# A nanobody against a CdiI immunity protein domain

A phenylalanine on a short helix is the landmark of this site, with the starting nanobody's framework and all three CDRs gathered around it. It belongs to a CdiI immunity protein domain-containing protein from Nocardioides, and the sequence may represent just one domain. All structures here were computed, and each reported effect reflects how a predicted interface was rated rather than any measurement.

Target: MTAASEAEWPALWHLMGAYLHQDFDAFGTIDENIDLFVVDSPDLAPALPSEIDRALRALPTEAALEAFVDDLGCQVRAPDNLTYREWLTRIADRVRAATA

Starting nanobody: QVQLVESGGGLVQAGGSLRLSCAASGRTDSIIIMGWFRQAPGKEREFVAAISWNGQLTYYADSVKGRFTISRDNAKNTVYLQMNSLKPEDTAVYYCAANDVARGPGGGFDPKIYWGQGTQVTVSS

Folding the sequences together gives this model.
Amino acid sequence: MTAASEAEWPALWHLMGAYLHQDFDAFGTIDENIDLFVVDSPDLAPALPSEIDRALRALPTEAALEAFVDDLGCQVRAPDNLTYREWLTRIADRVRAATA
Amino acid sequence: QVQLVESGGGLVQAGGSLRLSCAASGRTDSIIIMGWFRQAPGKEREFVAAISWNGQLTYYADSVKGRFTISRDNAKNTVYLQMNSLKPEDTAVYYCAANDVARGPGGGFDPKIYWGQGTQVTVSS
Repeated sequence: MTAASEAEWPALWHLMGAYLHQDFDAFGTIDENIDLFVVDSPDLAPALPSEIDRALRALPTEAALEAFVDDLGCQVRAPDNLTYREWLTRIADRVRAATA
Repeated sequence: QVQLVESGGGLVQAGGSLRLSCAASGRTDSIIIMGWFRQAPGKEREFVAAISWNGQLTYYADSVKGRFTISRDNAKNTVYLQMNSLKPEDTAVYYCAANDVARGPGGGFDPKIYWGQGTQVTVSS
């Protein structure tokens, strides 16, 4: 089982634990909080898509992905219309586009 | 550990302008975004505007877009809300808020939102 840790997953750790917390929507949408992460963390944000790709390869089930995201400190669930695999893929795509 | 002090509220006629200020003090080095919310009597608190701590991103509620401008003074840990073309429906207590992402005792992130005490804005017709 892949364990969540800051040393192994530094970009995901920061995004999920600091920006996707229980009160995240006070100031904006999930996507706007992802954009905030990108502008705040120029040293971490470029690695986020590769970390997501690695997690998606290591964790084949939705239950494993959900548990991993929870272990990263995320307090936000995937949107109702998305699986965790789909949601993580969209996050990676958004960050890749913003850091290109 | 973050304290927010609003100022600049008052009474103004419709069509007028006010400038609100929010000064942040205490441990401000882990604030990621600051903004303004408002609450009219009998209504729920609603988002007005926000600015990222580095100033690169701004957000506005649809109801104030084009009339209000949020800005930040990097040197003073202060956020401003310039309110132009004020309408009676803008009457509310305006609250400053800050999202702080400091680490907790265990070393993981412990995000918190801090709120000011509010400043009254009254727009008369």

Residues are numbered sequentially along each chain, without an antibody numbering scheme. Each step mutated the best design so far and was compared with it.

## Step 1: F109R

The predicted effect of F109R was negative. In the binder's CDR3, F109 had lain against W13, H14, G17 and A18 on a target helix. With arginine, the complex could not be modelled with confidence, so its new contacts were unknown. A flat ring probably suited this largely nonpolar patch better than a flexible, charged chain. The starting design was retained.

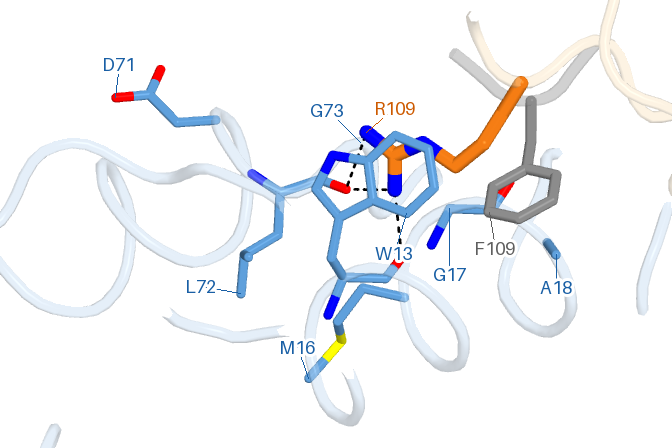
F109R near target W13, G17 and A18, with the old side chain in gray, the new one in orange and target residues in blue. Each close-up shows one of several predicted models, with close polar atoms joined by dashes; a bond that most other predictions lack is treated as absent in the text.

## Step 2: N99M

N99M left predicted binding about the same. Asparagine at this CDR3 position had hydrogen-bonded to target H21 and touched F27, the landmark phenylalanine; methionine kept only the F27 contact. Binder F47 also reached F27, while binder N54 lost its hydrogen bond to the target's V39 backbone and binder P111 left target A18. Nonpolar gains may have offset the losses. The mutation was not kept.

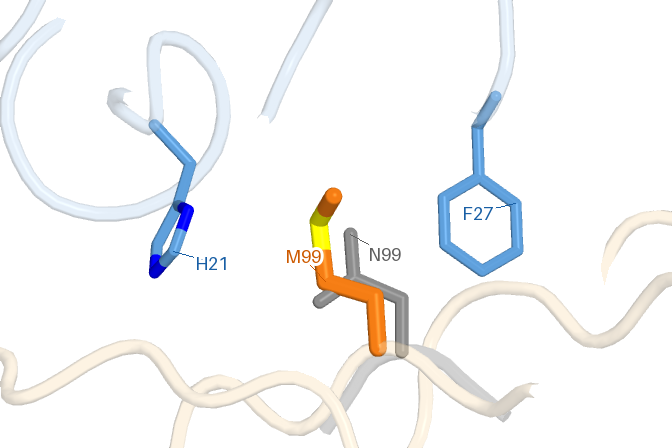
N99M beside target H21 and F27.

## Step 3: Y59K + A98V

With Y59K + A98V, the modelled interface improved. In CDR2, Y59 had rested against target E32, and lysine kept that contact while adding a salt bridge. CDR3 position 98 only grazed target F27 as either alanine or valine, and binder L57 picked up target L36. The charge pairing was a plausible explanation, though neither mutation was tested alone. Both were carried forward.

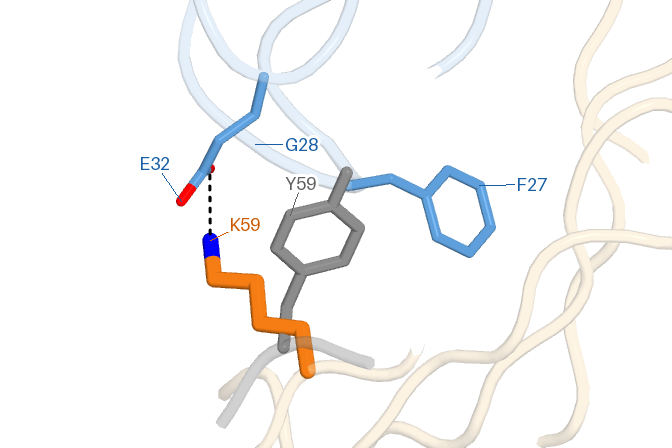
Y59K with target F27, G28 and E32.

## Step 4: N99K + K112E

N99K + K112E had an essentially neutral predicted effect. Lysine at 99 stayed against target F27 and exchanged the hydrogen bond to H21 for one to the Y19 backbone. CDR3 position 112 had no persistent target contact with either charge, and binder L57 slipped off target L36. The H21 bond again looked dispensable. Neither mutation was adopted.

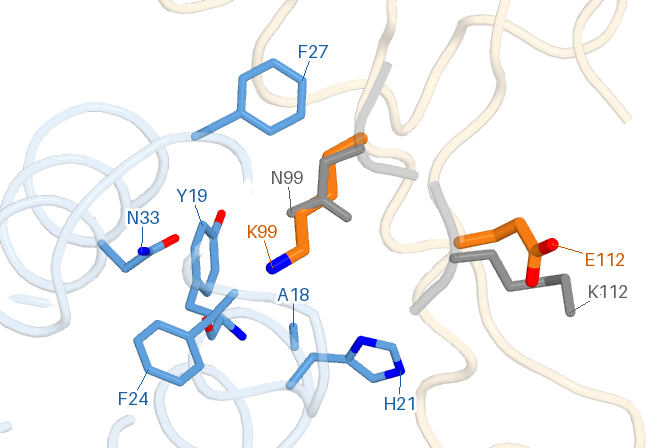
N99K + K112E, with target Y19, H21 and F27.

## Step 5: G35R + N54S

G35R + N54S was predicted to diminish binding. G35 in CDR1 had brushed target F27, whereas arginine brushed A26. In CDR2, serine at 54 lacked asparagine's hydrogen bond to the target's V39 backbone. Binder K59 reached F27, but framework F37 lost both A26 and F27, and N99 lost F27 too. Arginine's bulk may have disturbed the fit around the ring, though the serine could also have contributed. The pair was discarded.

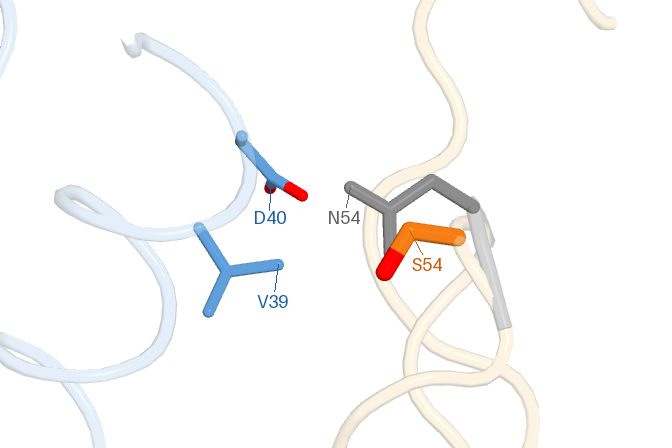
N54S near target V39 and D40.

## Step 6: I33Y + R103K

The modelled interface deteriorated sharply with I33Y + R103K. At CDR1 position 33, tyrosine touched target F27 and L36, as isoleucine had. At CDR3 position 103, lysine preserved arginine's salt bridge to target E6. The contacts therefore did not explain the drop; a rigid ring fitting poorly between F27 and L36 was one possibility. Both mutations were dropped.

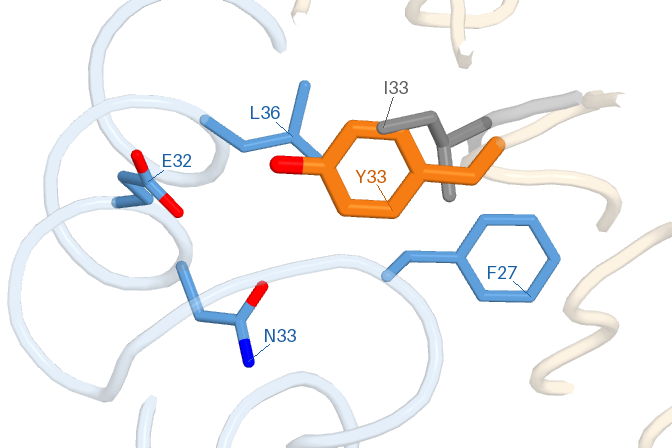
I33Y among target F27, E32, N33 and L36.

## Step 7: L57I + K59R

Predicted binding hardly moved with L57I + K59R, both in CDR2. Isoleucine kept leucine's contacts with target L36 and V39 but lost D35. Arginine gave up lysine's salt bridge to E32, instead lying against G28 and E32 and hydrogen-bonding to the F27 backbone. Binder N54 lost its bond to target V39. One set of interactions seemed to substitute for another, and the best design so far stood.

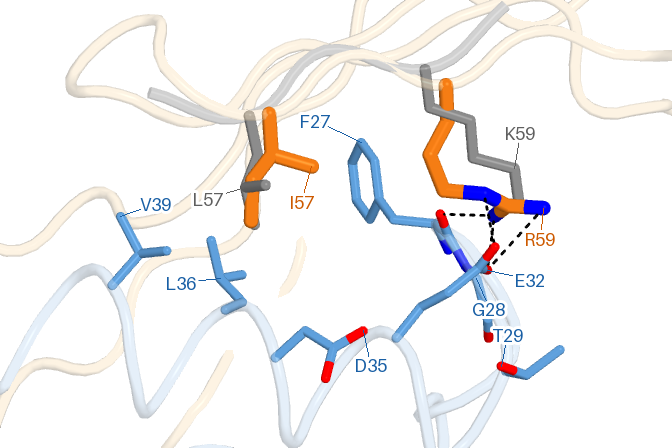
L57I + K59R with target F27, G28, E32, D35, L36 and V39.

## Step 8: I32S + F109Y

For I32S + F109Y, the modelled interface was about as good as before. I32 in CDR1 had touched target Y19 and L36; serine retained only L36, while binder V101 gained Y19. Tyrosine at 109 kept the ring against target W13, H14, G17 and A18 and added a hydrogen bond to H14. Either both mutations were tolerated or their effects cancelled. Neither was carried forward.

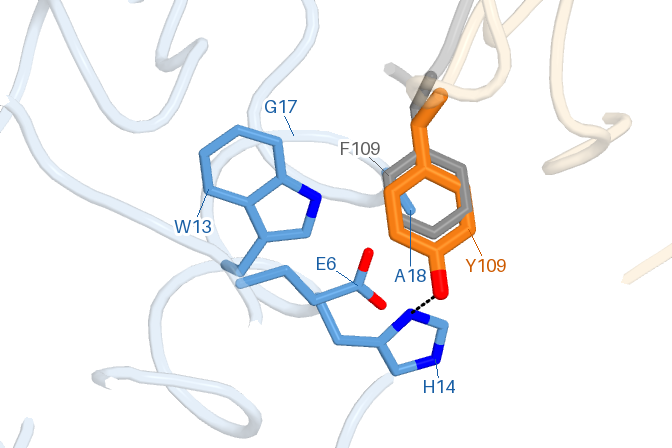
F109Y against target W13, H14, G17 and A18.

## Step 9: I32F

The predicted effect of I32F was strongly negative. Phenylalanine kept isoleucine's contacts with target Y19 and L36 and extended to F24 and D40, so touching more of the target did not mean fitting it better. The ring may have crowded this spot or covered the charged D40 unfavorably. Isoleucine stayed.

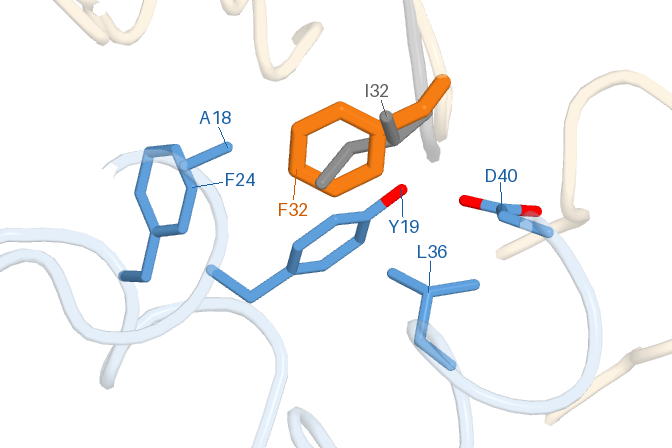
I32F among target Y19, F24, L36 and D40.

## Step 10: I33N + L57V

I33N + L57V was predicted to diminish binding greatly. Asparagine at 33 still touched target F27 but lost L36, as did the neighboring binder I32. Valine at 57 kept target L36 and V39 but lost D35. Because losing D35 had been tolerated in step 7, suspicion fell mainly on placing a polar amide between hydrophobic target residues, although the pair was not separated. Both were rejected.

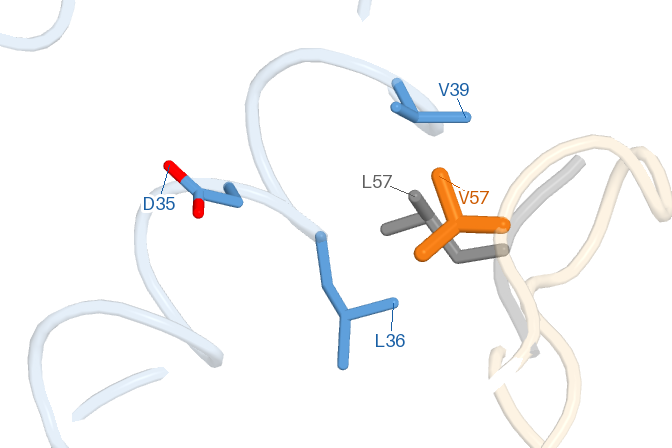
L57V next to target D35, L36 and V39.

## Step 11: S52G

The modelled interface deteriorated with S52G. This CDR2 position made only glancing contact with target L36 before and after, but binder N54 lost its hydrogen bond to the target's V39 backbone. That bond had disappeared in steps 2 and 7 without a net penalty, so it was an incomplete explanation. Glycine may have loosened the loop more generally. Serine was retained.

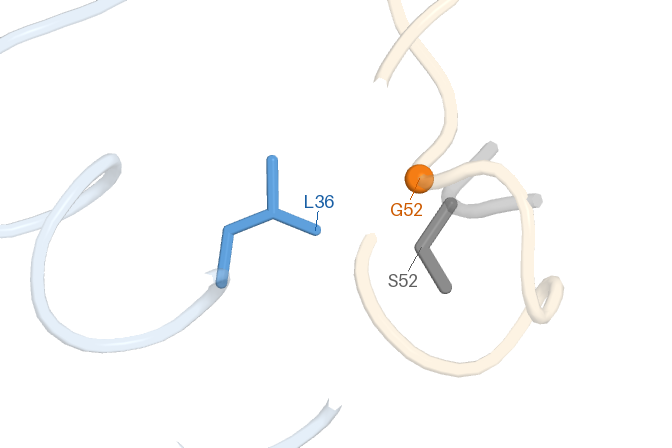
S52G near target L36.

## Step 12: N99H + R103Y

N99H + R103Y had a negative predicted effect. Histidine at 99 kept target F27 but lost the hydrogen bond to H21. Tyrosine at 103 touched and hydrogen-bonded to target E6, replacing arginine's salt bridge. Since the H21 bond had seemed expendable, the missing charge pair was the likelier cause, though a poor histidine fit remained possible. The pair was set aside.

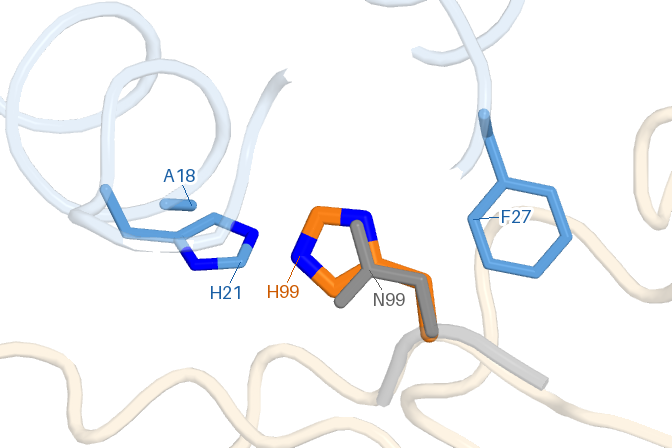
N99H with target A18, H21 and F27.

## Step 13: N99M + A102P

N99M + A102P was predicted to boost binding. Methionine again gave up the bond to target H21, but now touched F24 as well as F27. CDR3 position 102 had no lasting target contact as alanine or proline, and binder L57 lost target L36. N99M alone had been neutral in the starting design, so proline may have shaped the loop to let methionine reach both rings, or the step 3 mutations may have mattered. Both new mutations were kept.

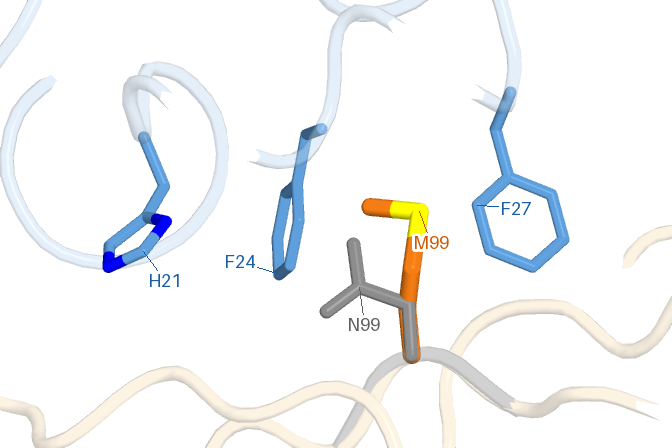
N99M with target H21, F24 and F27.

## Step 14: V98Q

For V98Q, the predicted effect was negative. Valine had only skimmed target F27, and glutamine made no consistent target contact. So small a loss explained little; a compact nonpolar residue may instead have supported the base of CDR3. Valine remained.

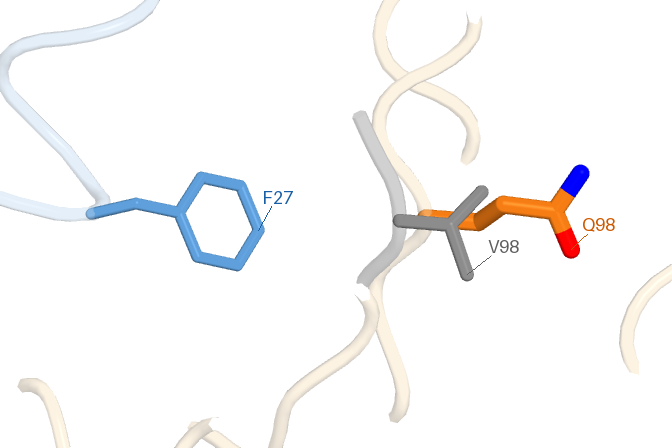
V98Q near target F27.

## Step 15: I32Y + S52T

With I32Y + S52T, the modelled interface deteriorated severely. Binder I32 had sat against target Y19 and L36, with S52 at the fringe of L36 and V39, but the mutant yielded no reliable binding arrangement. The result echoed I32F and suggested that an aromatic ring fitted poorly at 32, although threonine could have shared the blame. Neither was adopted.

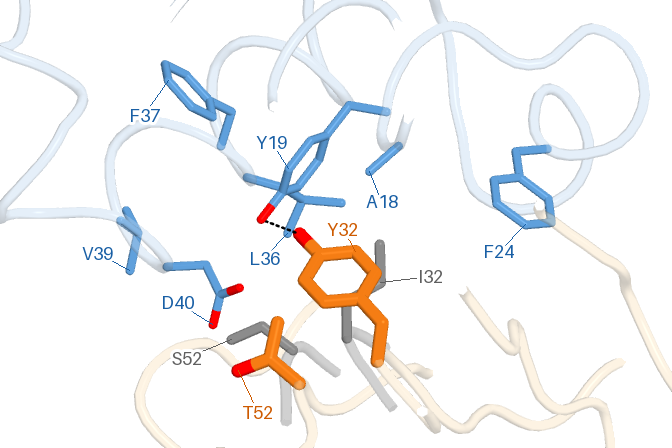
I32Y + S52T with target Y19, F24, L36, V39 and D40.

## Step 16: I33M

The modelled interface improved with I33M. Methionine touched target F27 and L36, just as isoleucine had, while binder P111 gained a contact with target A18 and a backbone hydrogen bond to H21. A flexible, unbranched hydrophobic chain may have let the surfaces settle together, consistent with the poor results of the pairs carrying tyrosine or asparagine here. The mutation was kept.

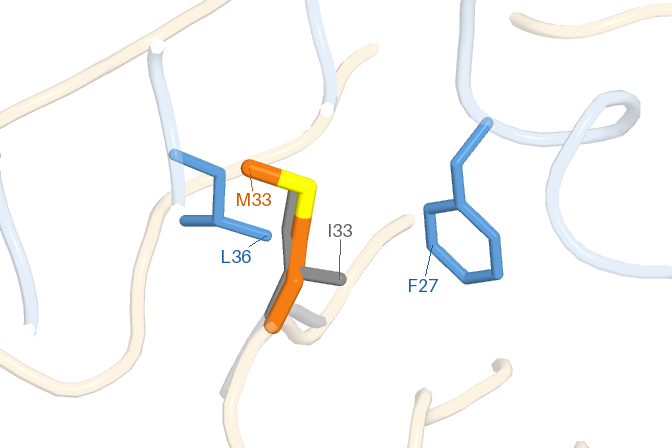
I33M with target F27 and L36.

## The resulting design

The best design overall came from step 16 and carried I33M + Y59K + A98V + N99M + A102P. Its interface was modelled with confidence, and its predicted binding was far better than that of the starting nanobody.

Final nanobody: QVQLVESGGGLVQAGGSLRLSCAASGRTDSIIMMGWFRQAPGKEREFVAAISWNGQLTKYADSVKGRFTISRDNAKNTVYLQMNSLKPEDTAVYYCAVMDVPRGPGGGFDPKIYWGQGTQVTVSS

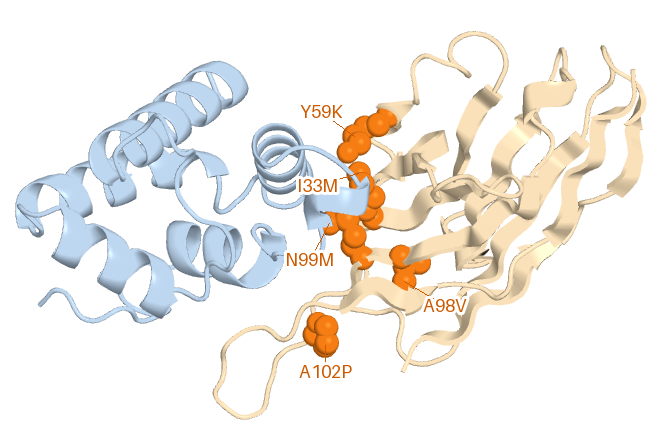
The final complex, with the target in pale blue, the binder in pale orange and side chains that differ from the start as orange spheres.

## What the target wants from a binder

The predictions favored a nonpolar enclosure for target F27, formed by binder M33, F37, A50, A97, M99 and I113, with M99, V101, P111 and I113 also covering target F24. Methionine was the best residue tried at 33, while its benefit at 99 appeared only alongside other mutations. Aliphatic side chains at binder 32 and 57 met the target's L36 and V39 region, and an aromatic ring at 109 suited the helix from W13 to A18.

Around this core, the models favored positive charges at binder 59 and 103, facing target E32 and E6. They also preferred serine to glycine at 52 and valine to glutamine at 98, despite little direct contact.

The clearest things to avoid were phenylalanine at binder 32 and arginine at 109. Tyrosine at 32, tyrosine or asparagine at 33, arginine at 35 and loss of the charge at 103 were also disfavored, though only as parts of paired mutations.